The target is a ketosteroid isomerase-like protein from Actinomycetes: MPEAQIVFRAVDAQDLDTMTALFAADGRFIFGNQEPLVGIEAILGGNAAFFATVQGVAHRINRVFTVDATTIAETDVTYTRLDGKEVTLPTVSIWDVDAAGLITSYQVYADLGPVYAA

The starting antibody Fv, with heavy (HC) and light (LC) chains each numbered sequentially: VH: QVQLVQSGAEVKKPGSSVKVSCKASGGTFRKLIIHWVRQAPGQGLEWMGGIFVILGTADYNQRFKGRVTITADESTSTAYMELSSLRSEDTAVYYCARKQIYGPDDDKREYWGQGTLVTVSS VL: DIVMTQTPLSLSVTPGQPASISCRSSQSLLAFFFFNWLHWYLQKPGQSPQLLIYFASYRESGVPDRFSGSGSGTDFTLKISRVEAEDVGVYYCMQSAEVPYTFGQGTKLEIK

A model of the two together, with the target as the first chain:
Amino acid sequence: MPEAQIVFRAVDAQDLDTMTALFAADGRFIFGNQEPLVGIEAILGGNAAFFATVQGVAHRINRVFTVDATTIAETDVTYTRLDGKEVTLPTVSIWDVDAAGLITSYQVYADLGPVYAA
Amino acid sequence: QVQLVQSGAEVKKPGSSVKVSCKASGGTFRKLIIHWVRQAPGQGLEWMGGIFVILGTADYNQRFKGRVTITADESTSTAYMELSSLRSEDTAVYYCARKQIYGPDDDKREYWGQGTLVTVSS
Amino acid sequence: DIVMTQTPLSLSVTPGQPASISCRSSQSLLAFFFFNWLHWYLQKPGQSPQLLIYFASYRESGVPDRFSGSGSGTDFTLKISRVEAEDVGVYYCMQSAEVPYTFGQGTKLEIK
Repeated sequence: MPEAQIVFRAVDAQDLDTMTALFAADGRFIFGNQEPLVGIEAILGGNAAFFATVQGVAHRINRVFTVDATTIAETDVTYTRLDGKEVTLPTVSIWDVDAAGLITSYQVYADLGPVYAA
Repeated sequence: QVQLVQSGAEVKKPGSSVKVSCKASGGTFRKLIIHWVRQAPGQGLEWMGGIFVILGTADYNQRFKGRVTITADESTSTAYMELSSLRSEDTAVYYCARKQIYGPDDDKREYWGQGTLVTVSS
Repeated sequence: DIVMTQTPLSLSVTPGQPASISCRSSQSLLAFFFFNWLHWYLQKPGQSPQLLIYFASYRESGVPDRFSGSGSGTDFTLKISRVEAEDVGVYYCMQSAEVPYTFGQGTKLEIK
């Protein structure tokens, strides 16, 4: 079961090696209203594409709930935009793991409108 | 210092193959996406494919499917593009380009190699 | 494949005057995270291409601010507010919204 602090530390560092090692081979990643990224290749490519759209991200964990094989993490996420402005938004990340502790489903619930607003 | 150095010009006969190398220095090779783009004499740019080094997997332009193989060797920080079954219309300058797309403090500018002229003639 | 159409294909400009190049795609380039995955390149005579503008409107590091990009969806424009001699070359738009990535035909810019 990946700890929320480990997951978000990897994301904040843009550490795609660590991020992809957390997923099952056929894992799914869903970011807001985007099409699901299925499998390690798609997850890595999609997250690399996301990191190209911002200068950086920083998670601050508010609450974490674990129910069976599911983790629910409530965070405040600060996005540094390509224009240098910072936007902090509430975000919920939910992930499920398999018996080996690898993530099979990861979903981010957030309104990213202010990150990409003009 | 970020630099891409490509192998030298080649003259090939129709039906043969060519393998162009692209040695990357500076930065972290594993974090790179390396693209291959060609330009026939007097013509525009054509994307051939690219490789995401961390995954070792490549995407290809379908126009070249079956003839193009793109690989990367992390131990030498070198990417390769091999084009088989050469035809005269494959005469072009072949470029590699790199982009480091992640890592918050890394140089993310796009860099291009110097180009490799491949001439296919009988 | 997404077809990228540039106009004009050739442009002759008096130094110090503005220039404008249009690029139209056969389908919308609004993609992941509502960015336009449209980029502009310059190939100076005898040189490799270089990136000028990414995501339609963001200047690459080191590119002079007289270069600007705009547009969304299928219609995009590159503007040079005051053309200088070093700006001569061929300008290409390129989309990376969908594999295969595709370039426009190029616009040759010359000094009059």

The complexes described here are models, and every binding outcome is predicted from them rather than measured.

Variant 1 combines LC Phe32Tyr with LC Tyr58Ser and ranks far lower than the start, which remains the working design. Originally, LC Phe32 lies against target Gly46 and LC Tyr58 against target Leu82. The variant cannot be placed reliably on the target, so there are no new contacts to explain the drop.

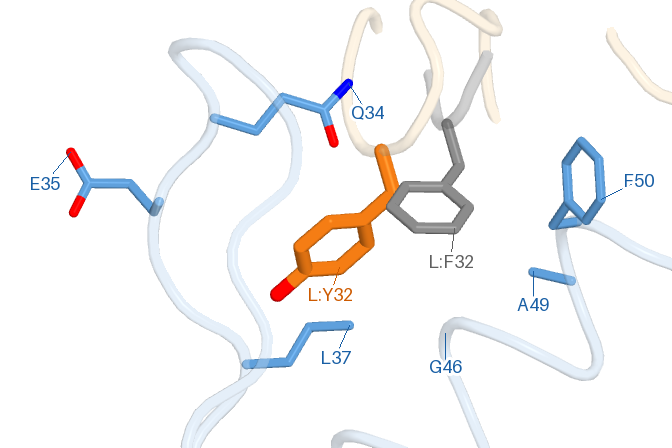
LC Phe32Tyr near target Gln34, Gly46 and Ala49, with the old side chain gray, the new one orange and target residues blue. Throughout, dashed lines are the polar contacts of just the one model drawn; only those that persist from model to model count as bonds in the text.

Variant 2, HC Gly103His with LC Phe32Asn, is predicted to impair binding severely. The backbone of HC Gly103 normally hydrogen-bonds to target Gln14. Histidine may crowd that spot, while asparagine makes LC 32 polar, but the modeled complex is too uncertain to show whether either matters.

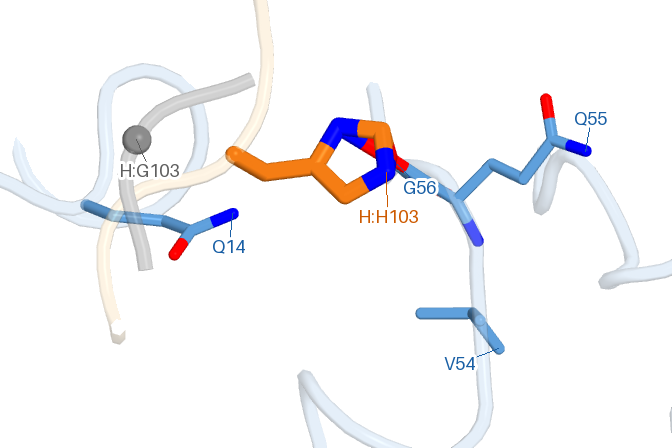
HC Gly103His beside target Gln14, Val54 and Gln55.

Variant 3 pairs HC Arg30Asn with LC Tyr58Val and underperforms in silico. Neutral asparagine cannot reproduce arginine's salt bridge to target Asp17, and valine has less reach than tyrosine toward target Leu82. Either loss could contribute, though again no trustworthy pose emerges.

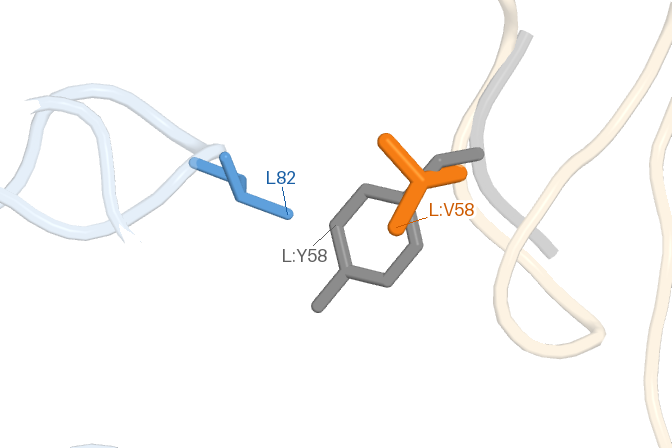
LC Tyr58Val beside target Leu82.

Variant 4, HC Lys108Arg with LC Phe34Pro, ranks higher and becomes the working design. In CDR-H3, arginine keeps lysine's hydrogen bond to target Gln14 and adds bonds to the backbone of target Phe51 and Val54, a task suited to its several donors. In CDR-L1, phenylalanine only grazed target Gln34, whereas proline rests on target Tyr116. Both swaps may help, despite some contacts lost elsewhere.

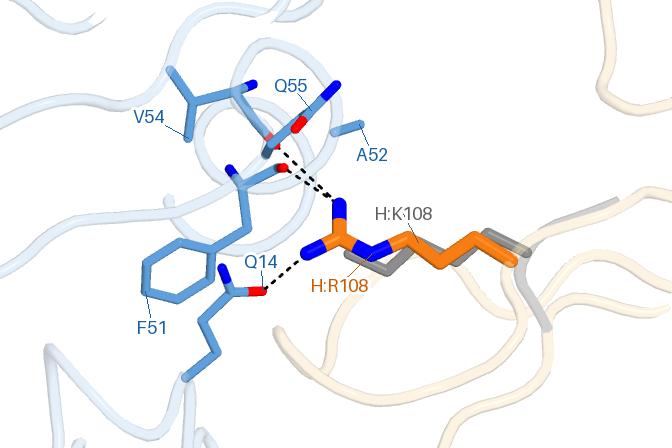
HC Lys108Arg with target Gln14, Phe51 and Val54.

Variant 5 carries LC Phe33Ile and LC Pro34Ile and ranks about level, so neither is kept. LC Phe33 spans target Phe31, Gln34, Ala49, Phe50, Thr53 and Tyr116; isoleucine there manages only packing against Phe31 and a backbone hydrogen bond to Gln34. LC Ile34 still meets target Tyr116. The antibody shifts, and new HC contacts with target Leu16, Glu41 and Leu44 may offset the losses.

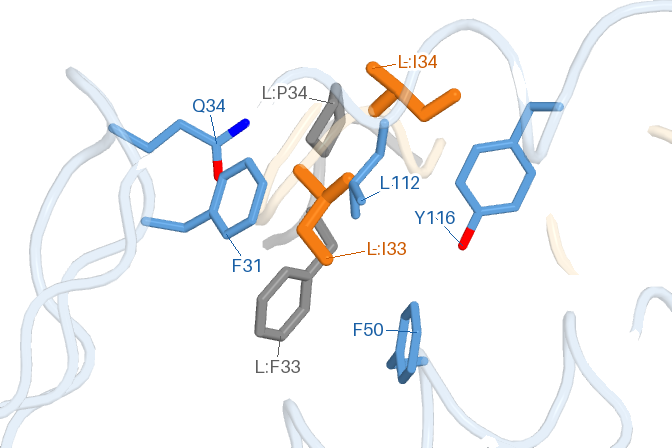
LC Phe33Ile and Pro34Ile near target Phe31, Gln34 and Tyr116, with the old binder overlaid on the new pose.

Variant 6, LC Phe33Glu alone, is predicted to impair binding. The ring's broad packing disappears, leaving a backbone hydrogen bond to target Gln34, and the pose moves, separating LC Phe35 and LC Phe55 from target Leu82. A charged carboxylate probably suits this largely aromatic patch poorly.

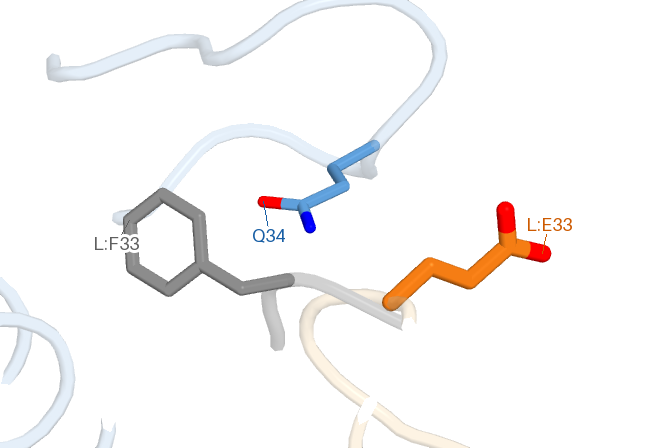
LC Phe33Glu beside target Gln34, with the old binder overlaid on the new pose.

With HC Arg30Gly and LC Phe33Tyr, variant 7 ranks lower. Glycine gives up the salt bridge to target Asp17. Tyrosine, though aromatic, engages only target Gln34 in a shifted pose. Its hydroxyl may be awkward to accommodate, but that cost cannot be separated from the missing charge pair.

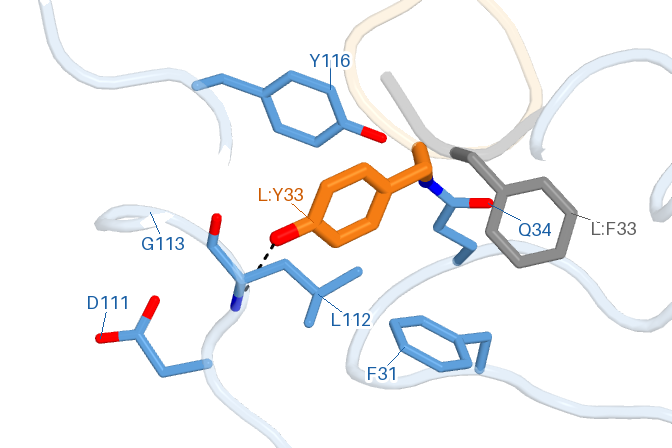
LC Phe33Tyr near target Phe31, Gln34 and Tyr116, with the old binder overlaid on the new pose.

Variant 8, HC Ile54Leu plus HC Asp107Tyr, underperforms in silico. In CDR-H2, position 54 trades target Asp17 for Leu16 and Leu44, while neither residue at HC 107 touches the target consistently. HC Arg108 loses its bond to target Gln14, so the neighboring tyrosine may be disturbing CDR-H3 indirectly.

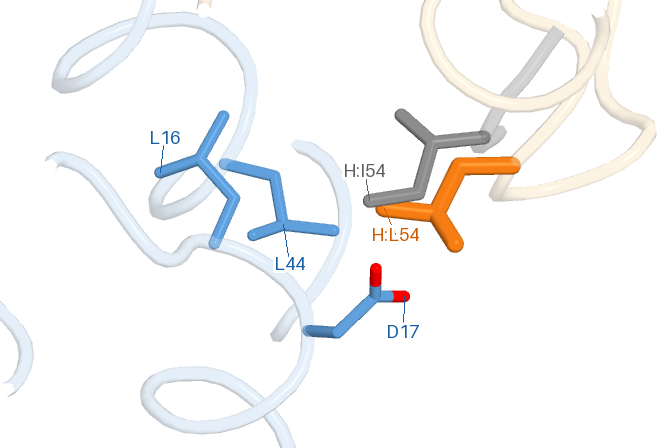
HC Ile54Leu with target Leu16, Asp17 and Leu44.

Variant 9 introduces HC Leu55Tyr and HC Gly103Asp and ranks far lower. Tyrosine keeps leucine's contact with target Leu44 but loses Glu41. Both HC 103 and HC Arg108 lose their hydrogen bonds to target Gln14. Together with variant 2, this suggests that the loop needs glycine's small size or flexibility, although neither variant isolates it.

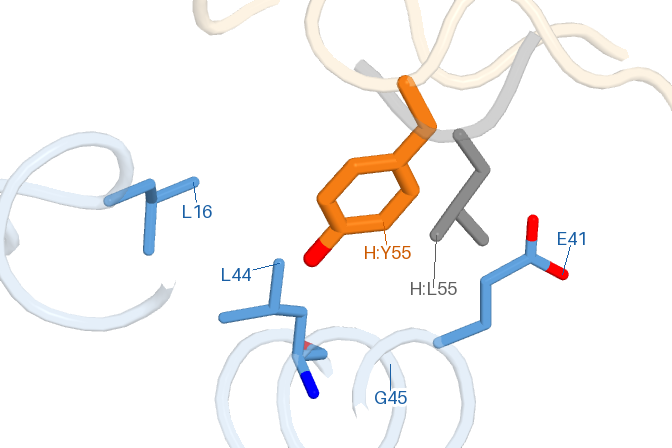
HC Leu55Tyr near target Glu41 and Leu44.

Variant 10, the single swap LC Phe32Leu, is predicted to improve binding and is carried forward. In the working design the phenylalanine has no stable target partner, and leucine merely brushes target Gln34 and Ala49. These contacts hardly explain the gain; a smaller nonpolar side chain may simply fit the loop better.

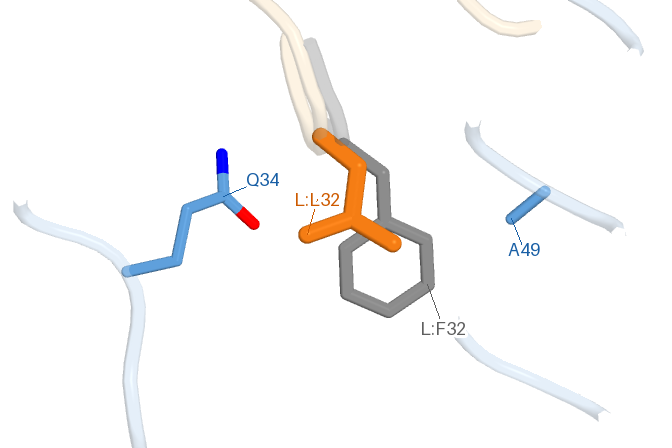
LC Phe32Leu beside target Gln34 and Ala49.

Variant 11 makes the swap HC Tyr102Met and ranks lower. Methionine retains tyrosine's contacts with target Gln14 and Leu16 but misses Phe51, and nearby HC Pro104 loses its hold on target Ala13 and Gln14. The rigid ring plausibly both fills this site and steadies CDR-H3.

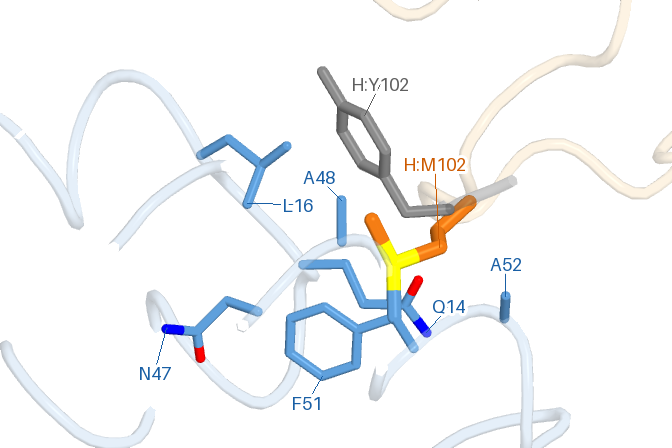
HC Tyr102Met among target Gln14, Leu16 and Phe51.

Variant 12, HC Thr57Lys with HC Asp105Ile, outperforms the working design in silico and replaces it. Lysine forms a salt bridge with target Glu41 where threonine offered a hydrogen bond. Isoleucine settles against target Gln55, whereas the aspartate had no lasting contact. Both changes look useful, but their shares of the gain are unknown.

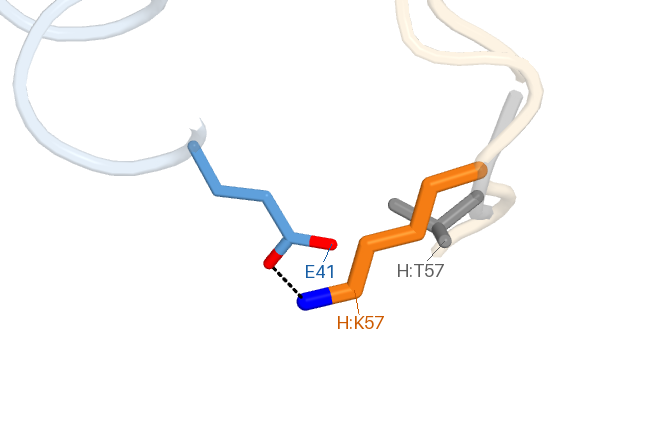
HC Thr57Lys beside target Glu41.

In variant 13, LC Leu32His is predicted to impair binding. Histidine presses against target Gln34 and Leu37, making more contact than leucine did. However, the antibody moves, breaking hydrogen bonds from HC Ile101 to target Ala52 and from HC Arg108 to target Gln14, and bringing HC Asp59 near the like-charged target Glu41. The local gain seems to be outweighed across the interface.

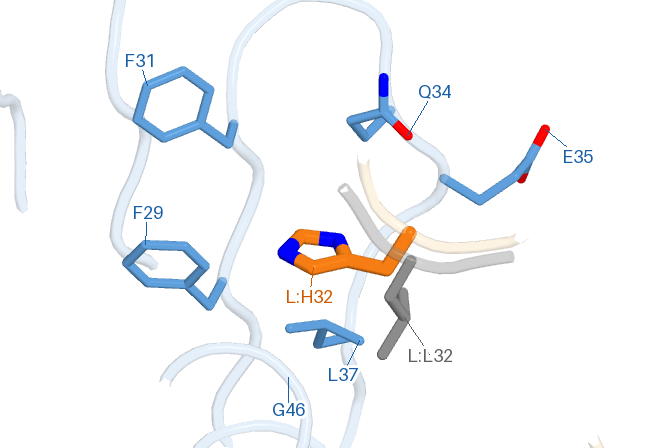
LC Leu32His near target Gln34 and Leu37, with the old binder overlaid on the new pose.

Variant 14 carries HC Ile54Leu by itself and leaves predicted binding essentially unchanged, so isoleucine stays. Both isomers cover target Leu16 and Leu44, and losing the contact with target Asp17 apparently costs little. This points toward HC Asp107Tyr as the liability in variant 8, though the background has since changed.

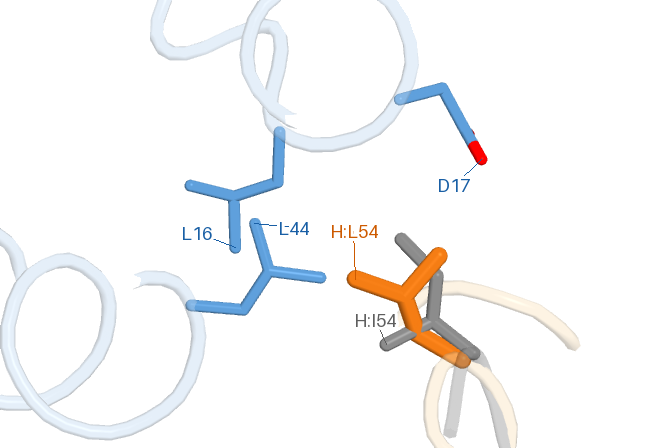
HC Ile54Leu beside target Leu16, Asp17 and Leu44.

Variant 15 joins HC Leu55Ile to HC Lys57Thr and ranks higher, becoming the working design. Isoleucine touches target Glu41 and Leu44 just as leucine did, while threonine surrenders the salt bridge and scarcely reaches Glu41. The contacts do not account for the gain, but the salt bridge appears dispensable.

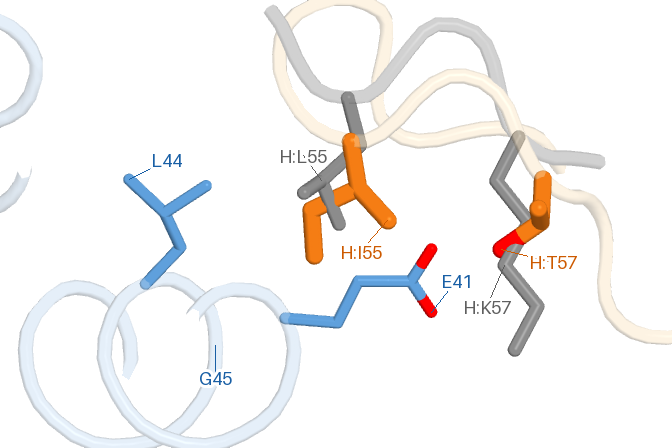
HC Leu55Ile and Lys57Thr near target Glu41, Leu44 and Gly45.

Variant 16, HC Tyr102Leu with LC Phe33Gly, underperforms by a wide margin in silico. Leucine still reaches target Leu16 and Phe51, but glycine reduces the extensive packing of LC Phe33 to a faint touch on target Tyr116. HC hydrogen bonds to target Ala52 and Gln14 also break. The missing LC ring is the likelier cause, though both swaps may contribute.

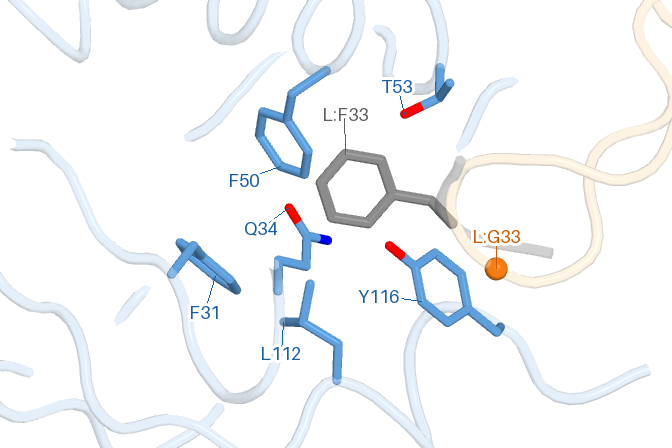
LC Phe33Gly among target Phe31, Phe50, Leu112 and Tyr116.

Variant 17 pairs HC Ile55Tyr with LC Tyr58Thr and ranks lower. The new tyrosine keeps isoleucine's contacts with target Glu41 and Leu44, but the short threonine in CDR-L2 only skims target Leu82. Reduced cover of that leucine would also fit variants 1 and 3, although extra bulk at HC 55 could matter too.

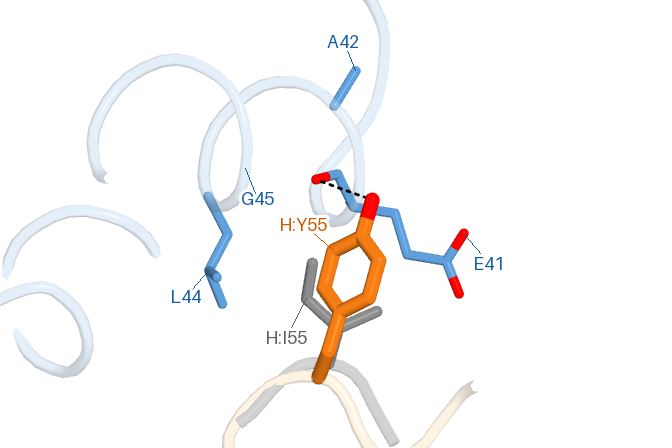
HC Ile55Tyr near target Glu41 and Leu44.

The best design overall is variant 15, which ranks far higher than the start and has a confidently modeled interface. It carries HC Leu55Ile, Asp105Ile and Lys108Arg, together with LC Phe32Leu and Phe34Pro.

Its sequence is: VH: QVQLVQSGAEVKKPGSSVKVSCKASGGTFRKLIIHWVRQAPGQGLEWMGGIFVIIGTADYNQRFKGRVTITADESTSTAYMELSSLRSEDTAVYYCARKQIYGPIDDRREYWGQGTLVTVSS VL: DIVMTQTPLSLSVTPGQPASISCRSSQSLLALFPFNWLHWYLQKPGQSPQLLIYFASYRESGVPDRFSGSGSGTDFTLKISRVEAEDVGVYYCMQSAEVPYTFGQGTKLEIK

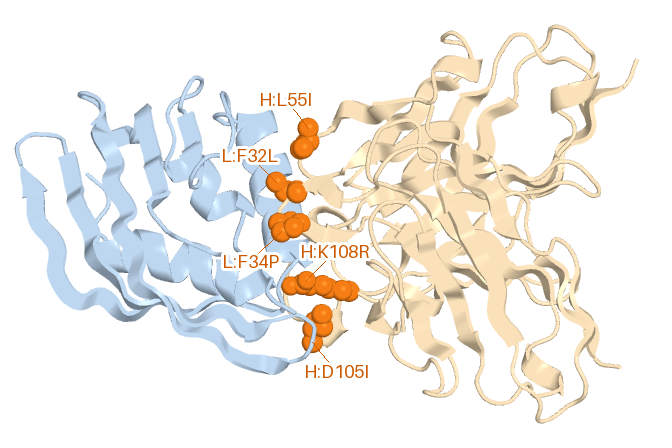
The final complex, with the target pale blue, the binder pale orange and side chains that differ from the start as orange spheres.

Against this target, the predictions favor broad nonpolar packing supported by a few polar anchors. On the light chain, that means LC Phe33 against target Phe31, Phe50, Leu112 and Tyr116, with LC Pro34 alongside and a modest nonpolar residue such as leucine at LC 32. The rings of LC Phe35, Phe55 and Tyr58 gather around target Leu82.

On the heavy chain, the models favor branched aliphatic residues at HC 54 and 55 over target Leu44, and tyrosine at HC 102 against target Leu16 and Phe51. HC Phe52 and Ile101 cover target Ala48, and HC Ile105 meets target Gln55. The anchors are HC Arg30, paired with target Asp17, and HC Gly103 and Arg108, bonded to target Gln14, with Arg108 also gripping the target backbone.

The clearest things to avoid, each predicted from a single swap, are glutamate at LC 33, histidine at LC 32 and methionine at HC 102. Paired swaps argue more tentatively against removing HC Arg30, adding a side chain at HC 103, placing tyrosine at HC 55 or 107, shortening LC Tyr58, or reducing LC Phe33 to glycine.